# Side-chain changes in a minibinder for a Streptomyces immunity protein

The target is Immunity protein 50 of a polymorphic toxin system from Streptomyces, possibly just one domain of it: MKYVEIDEGGAAVSIDPGPYLARLPELAGGLPPGARAFATDPRHYEFGGRRCVKDLRPLDMRRTAPADIEIRFGHNCFKHDEDLIVRYSGVSRFQTDILGSCDLTSLGEVILDEILPHPDGCTHELACRPGTLVVACTDLVAQWVPATDDDDRP

The starting design is a 65-residue minibinder: GDKEIEEVEVRVLYIADIYEPRLIVEFDSPDPMTEADADLFFRMLDEAFRNRKAMVERLERLRAQ

Backbone model:
């Protein structure tokens, strides 16, 4: 990550979106509309909030068009009431590092994310526990949707 | 220029650690995925997840011996 600080090397994980938030007013002008709306939502980094990205769990991914990918992030029942769907359009980069099992849930719960301007679009970097995901795209649109039934959650 | 030489890389990098298996999957291109790119990438991704599952199951059986 360029600005968001995550330190997992010690006995405790240290996370700080502060440097990113300090730069966000300047970065926002370079973001495409969907990414800008998502990144600048004040609830996005509100750690105790019900619409914060921290602690969401990647559930599944599907292709919605040749260059478009949709990822559903499952709620954490102690914190969130809703799932998050992120739809990436015009995907030109998809990079993931997965430890353990055999599907997208092996990324683990989201620690934090970072959304940055990129030529003709944006990047979305997710630091999860223990995995990582990076997407470069023309734009993304994030939508909170009714939660999946808890009995069906992995 | 010729896109297959410089501009489209589809890589599935497989790092097998018998104790902590890891899977690295990567697509990176200067342009958005074409339909052919997406078909190839998602087939490779699905295959990588399937092969990874088989490897993890094998490691679990070996650790149980």
């Amino acid at each position: 990550m360029k600005y968001v600080e995550i330190d997992e090397g010690g006995a405790a994980v240290s996370i700080d979106p502060g440097p990113y938030l300090a730069r966000l007013p300047e970065l926002a002008g370079g973001l495409p509309p969907g990414a800008r709306a998502f990144a600048t939502d004040p609830r996005h980094y509100e750690f105790g909030g019900r619409r914060c990205v921290k602690d969401l769990r990647p559930l599944d991914m599907r292709r919605t068009a040749p260059a478009d990918i949709e990822i559903r992030f499952g709620h954490n029942c102690f914190k969130h009431d809703e799932d998050l769907i992120v739809r990436y359009s015009g995907v030109s980069r998809f990079q993931t590092d997965i430890l353990g099992s055999c599907d997208l849930t092996s990324l683990g719960e989201v620690i934090l994310d970072e959304i940055l301007p990129h030529p003709d679009g944006c990047t979305h970097e997710l630091a999860c526990r223990p995995g990582t995901l990076v997407v470069a795209c023309t734009d993304l649109v994030a939508q909170w949707v009714p939660a999946t039934d808890d009995d069906d959650r992995p | 220029g010729d896109k297959e030489i410089e501009e489209v890389e589809v890589r599935v990098l497989y790092i097998a650690d018998i104790y902590e298996p890891r899977l690295i999957v990567e697509f990176d291109s200067p342009d958005p995925m074409t339909e052919a790119d997406a078909d190839l990438f998602f087939r490779m991704l699905d295959e990588a997840f399937r092969n990874r599952k088989a490897m993890v199951e094998r490691l679990e059986r070996l650790r149980a011996q």

The binder's third strand lies along a target strand, making backbone hydrogen bonds to the target's Ser92, Phe94, Thr96 and Ile98. The binder's helix covers the neighboring surface, from target Met61, Arg63 and Ile69 to the loop around Cys102. All structures and binding effects here are computed and would need confirming by experiment.

Each step makes one or two substitutions in the running best, which at first is the starting design.

1. Is the F42W version a better binder than the starting design? Yes, it is predicted to be better, and it becomes the running best. In the binder's helix, Phe42 rests against target Met61, Arg63 and Ile69. Tryptophan keeps those partners and also reaches Arg62, so its larger ring probably covers this patch more fully. Elsewhere, binder Glu26 gains a hydrogen bond to target Gln95.

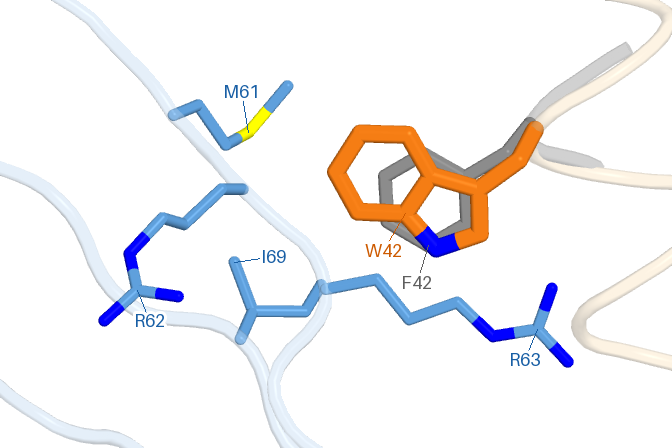
F42W, with the old side chain in gray, the new one in orange, and target Met61, Arg62, Arg63 and Ile69 in blue. Throughout, dashed lines are the polar contacts of just the one model drawn; the text counts only contacts that most of the models share.

2. Is D31S/R52F worth synthesizing for tighter binding? Yes, the predicted gain is large, and both substitutions carry forward. Binder loop residue 31 only grazes target Val91 and Ser92, before and after. In the helix, Arg52 hydrogen-bonds to the backbone of target Gly100 and Ser101, whereas phenylalanine simply lies against Ser101. Shedding a charge at either position may make it easier to displace water, but the two effects cannot be separated.

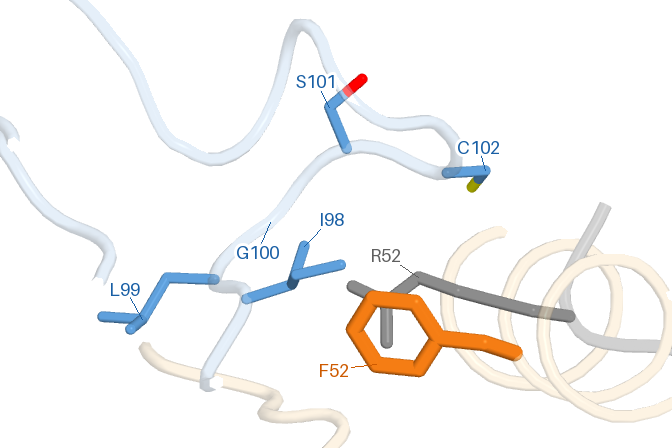
R52F beside the target stretch from Ile98 to Cys102.

3. What should V8G do to binding strength, if anything? The prediction is that it strengthens it, so Gly8 joins the running best. This position sits in a binder loop, and neither valine nor glycine makes lasting contact with the target. The contacts do not explain the gain.

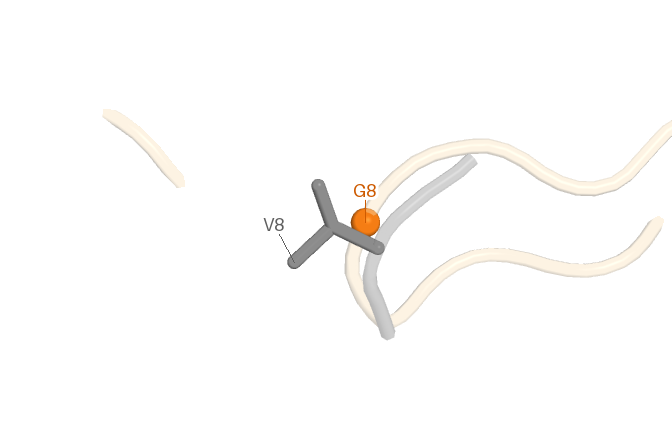
V8G, with no target residue near enough to be drawn.

4. Is R22P/L23I likely to harm binding? Yes, the predicted loss is large, and the pair is dropped. On the binder strand, Arg22's salt bridge to target Asp97 and Leu23's backbone hydrogen bond to Ile98 both disappear. Binder Pro21 also loses its bond to target Gly100. Proline fits poorly in most strands and may distort the pairing, though the isoleucine could share the blame.

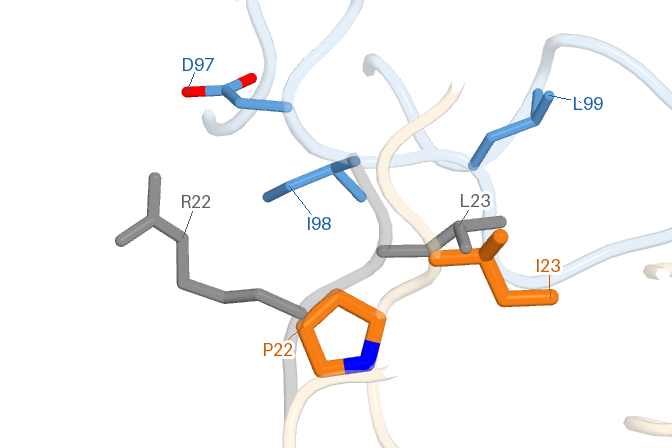
R22P/L23I with target Asp97, Ile98 and Leu99.

5. Does L23M/V25I make a better binder than the running best? No, the two are predicted to be on par, so nothing changes. Both binder strand positions keep their backbone hydrogen bonds, to target Ile98 and Thr96 respectively, and Ile25 adds some packing against Thr96. Modest hydrophobic swaps seem acceptable here while the strands stay paired.

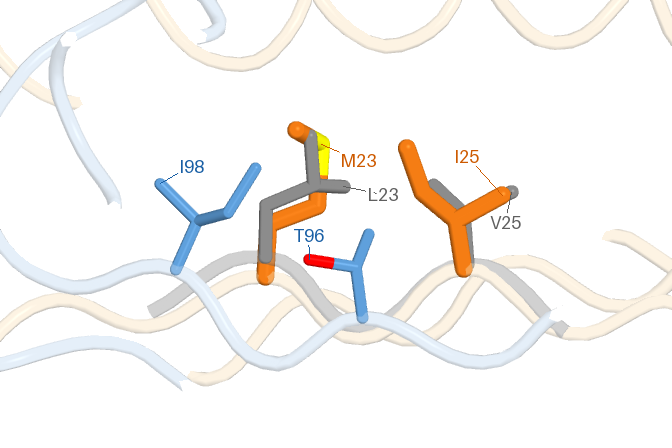
L23M/V25I with target Thr96 and Ile98.

6. Would P21L/M33Y be worth making for a tighter grip? No, it is expected to bind far worse and is set aside. Binder loop residue 21 switches its backbone hydrogen bond from target Gly100 to Ile98. In another loop, Tyr33 still bonds to target Val91, but without Met33's backbone-to-backbone pairing. Binder Phe49 and Phe52 also lose contacts along target residues 101 to 103, suggesting a broader shift that either substitution could cause.

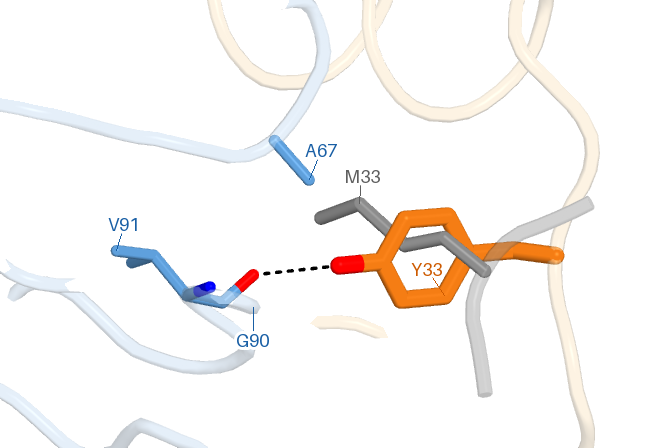
M33Y near target Ala67, Gly90 and Val91, with the old binder laid onto the new pose.

7. What effect should we expect from E26I/F52Y? Probably none: computed binding is about level, and the running best stands. On the binder strand, isoleucine touches target Gln95 as glutamate does. In the helix, Tyr52 keeps contact with target Cys102 and trades packing on Ser101 for packing and a hydrogen bond at Gly100. That bond may merely replace one with water.

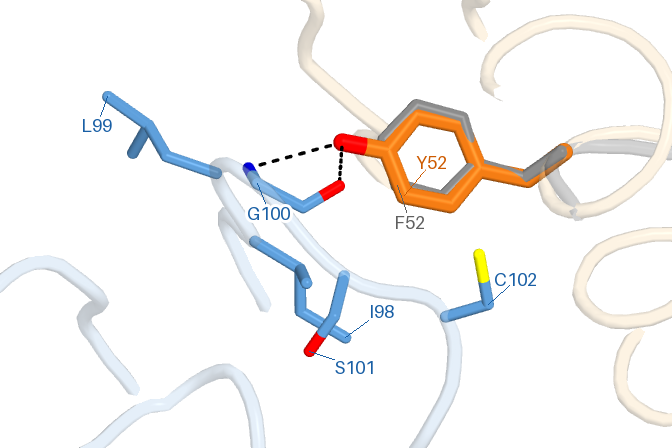
F52Y alongside target Ile98 through Cys102.

8. Is D28W/W42R likely to hurt? Yes, predicted binding falls sharply, and neither substitution is kept. Binder strand residue 28 still leans on target Arg93, but helix residue 42 loses its hold on Met61, Arg62, Arg63 and Ile69. That loss is the likelier cause, since it puts a positive charge in place of a broad ring beside two target arginines, although Trp28 is not tested alone.

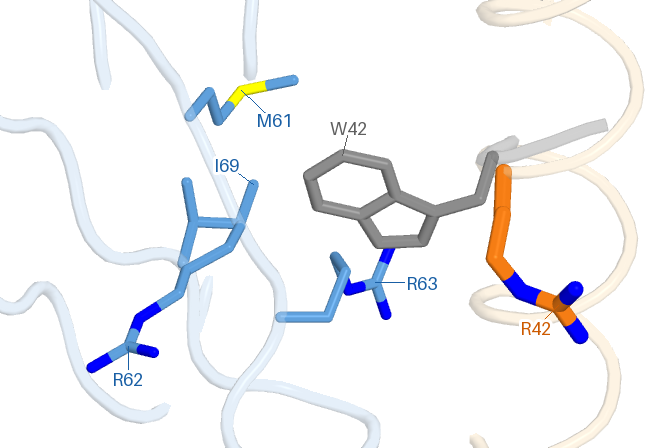
W42R with target Met61, Arg62, Arg63 and Ile69.

9. Does the D28L version outperform the running best? No, they are modelled as about equal, and Asp28 stays. Both side chains lie against target Arg93 from the binder strand. An acid beside an arginine looks valuable, yet neutral leucine does as well, which suggests that this charge contributes little.

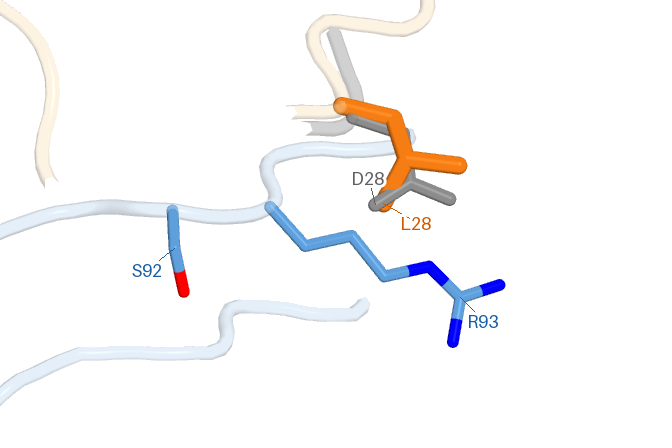
D28L next to target Ser92 and Arg93.

10. If tighter binding is the goal, is F27H/F41V worth synthesizing? No, it is predicted to bind worse, so both phenylalanines remain. On the binder strand, His27 keeps the backbone bond to target Phe94 but loses the packing against Ser92. In the helix, valine no longer reaches Phe94 as Phe41 does. Binder Leu45 picks up contact with that ring, but the pair probably leaves the interface less well filled.

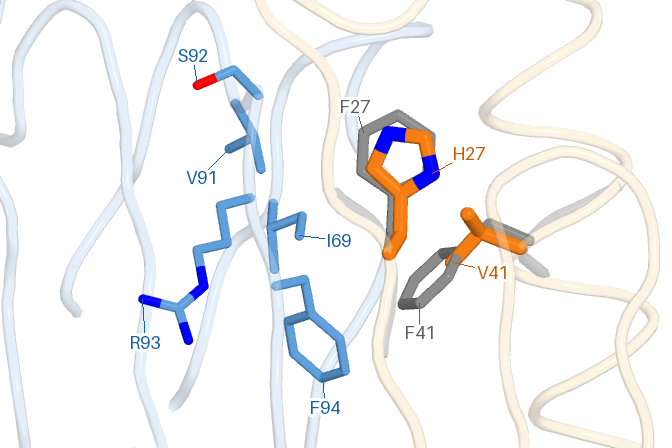
F27H/F41V with target Ile69 and Val91 through Phe94.

11. How would K3E/E26T change the strength of binding? Hardly at all, by the prediction, and the pair is not adopted. Residue 3, on the binder's first strand, has no stable target contact with either charge. Thr26 meets target Gln95 just as Glu26 does, another sign that this position accepts varied chemistry.

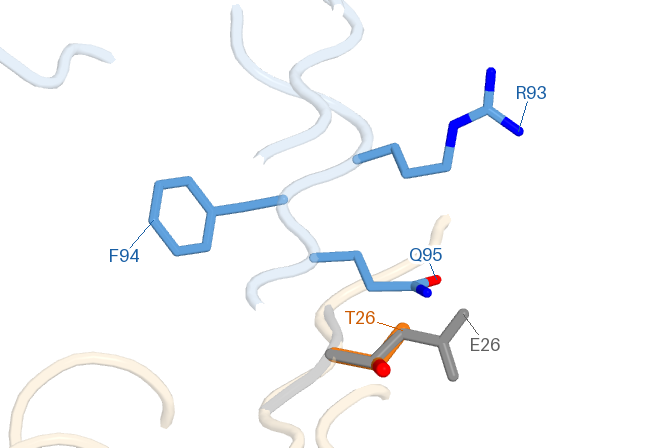
E26T with target Arg93, Phe94 and Gln95.

12. Is M33I likely to be harmful? Yes, it is predicted to bind much worse, and Met33 is retained. This binder loop residue keeps its contact with target Ala67 and its backbone bond to Val91, and even adds Pro66, so the contacts do not account for the drop. One possibility is that isoleucine, which branches next to the backbone, fits awkwardly where flexible methionine can settle.

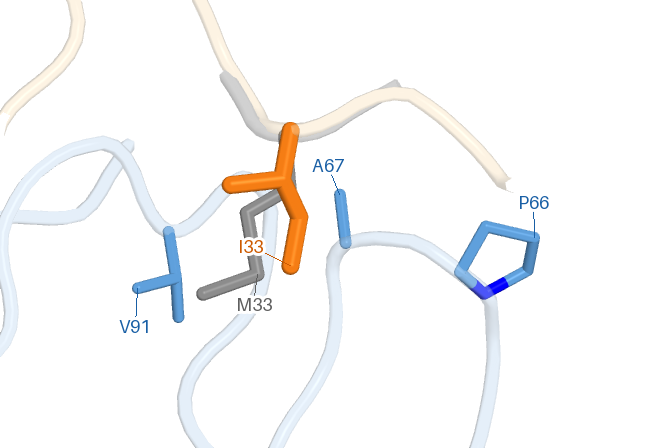
M33I among target Pro66, Ala67 and Val91.

13. Is the L23M/F41L version better than the running best? No, predicted binding is comparable, and the running best holds. Met23 preserves the binder strand's backbone bond to target Ile98, while Leu41 in the helix still reaches Phe94. Set beside step 10, this hints that position 41 needs hydrophobic reach more than an aromatic ring, though both steps include a second substitution.

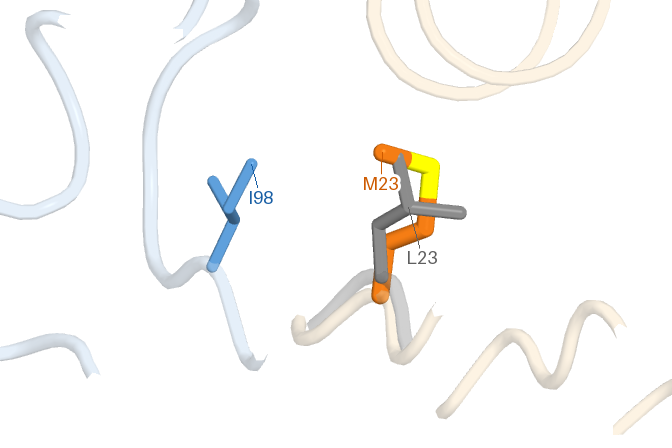
L23M beside target Ile98.

14. Does D28E merit synthesis as a route to tighter binding? Probably not, as computed binding looks unchanged, and it is left out. Glutamate rests on target Arg93 just as aspartate does, and binder Glu26 gains a hydrogen bond to target Gln95. Lengthening the acid at this strand position appears to matter as little as removing it.

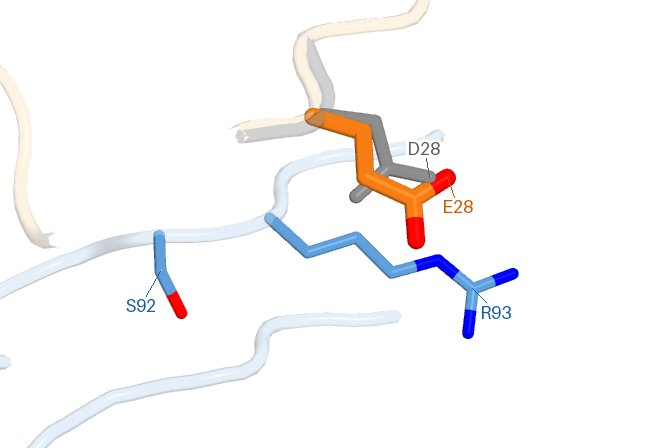
D28E next to target Ser92 and Arg93.

15. What, if anything, would D28E/F52Q do to binding? It is expected to do little, so the running best stays. Binder Glu28 again touches target Arg93. In the helix, Gln52 exchanges phenylalanine's contacts with target Ser101 and Cys102 for a hydrogen bond to Gly100's backbone. A ring therefore seems optional here, and the gain in step 2 may owe more to losing Arg52 or to D31S.

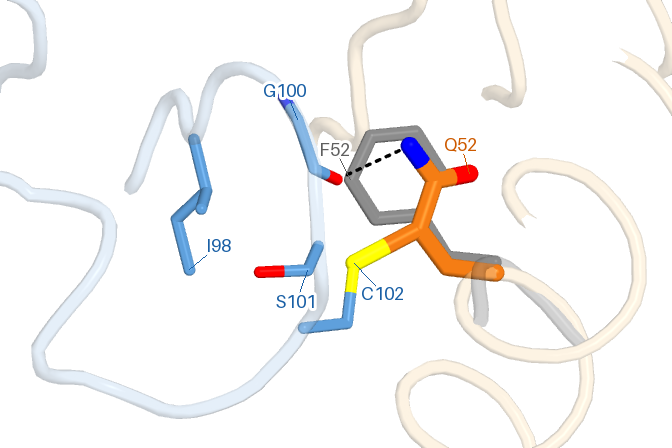
F52Q with target Ile98, Gly100, Ser101 and Cys102.

16. Would R22K damage binding? No, it is predicted to be neutral, and Arg22 stays in place. Lysine keeps the binder strand's contact with target Leu99 but loses the salt bridge to Asp97. Meanwhile, binder Glu20 and Leu45 gain contacts with target Leu99 and Met61, respectively. Either the bridge is worth little or these additions offset its loss.

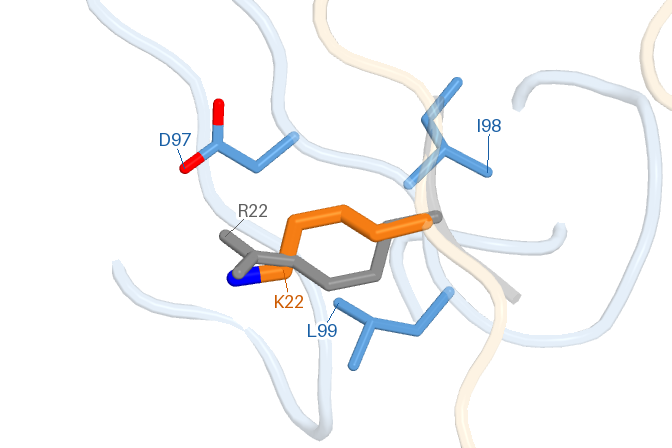
R22K with target Asp97, Ile98 and Leu99.

17. Is the V25Y/E26I version a better binder than the running best? Yes, it is predicted to be better, and both substitutions are kept. On the binder strand, Tyr25 retains the backbone bond to target Thr96 and adds packing against Phe94, while Ile26 maintains contact with Gln95. Binder Met33 also reaches target Ile69. Since E26I is part of a neutral pair in step 7, the new ring is the likelier contributor, though it is never tested alone.

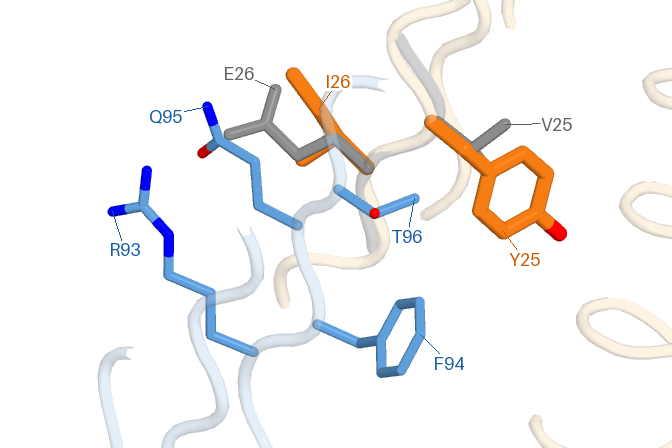
V25Y/E26I along target Arg93, Phe94, Gln95 and Thr96.

The best design overall comes from step 17. It carries V8G/V25Y/E26I/D31S/F42W/R52F and is predicted to bind far better than the start, with a confidently modelled interface: GDKEIEEGEVRVLYIADIYEPRLIYIFDSPSPMTEADADLFWRMLDEAFRNFKAMVERLERLRAQ

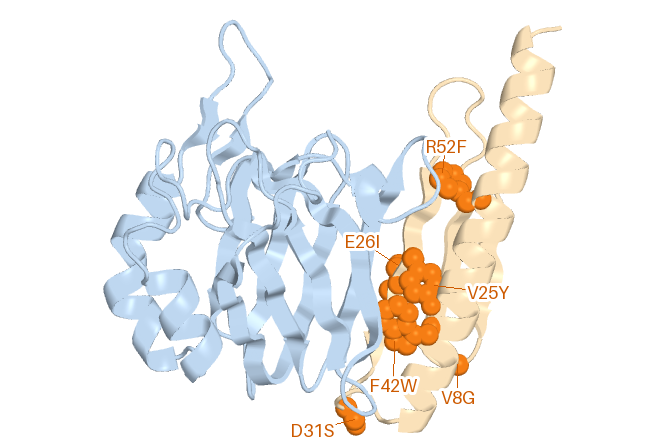
The final complex, with the target in pale blue, the binder in pale orange and the side chains that differ from the start as orange spheres.

The predictions favor a binder that pairs with the target's strand and packs hydrophobic side chains beside it. Binder residues 21, 23, 25, 27, 29 and 33 supply the backbone hydrogen bonds. Tryptophan is preferred at 42, over the target's Met61, Arg62, Arg63 and Ile69, and methionine at 33, near Ala67 and Val91. Around target Phe94, the favored binder residues are Tyr25, Phe27 and a sizable hydrophobic side chain at 41, either phenylalanine or leucine.

Other binder positions look more forgiving. Positions 26 and 28 accept both polar and nonpolar residues, 22 takes arginine or lysine, and 23 takes leucine or methionine. An uncharged residue at 52 is favored in company with Ser31, and Gly8 helps for reasons the contacts leave open.

The changes to avoid are isoleucine at 33 and, judging from paired substitutions, proline within the binding strand, arginine at 42, P21L/M33Y in the flanking loops, and shrinking the side chains at 27 and 41 together.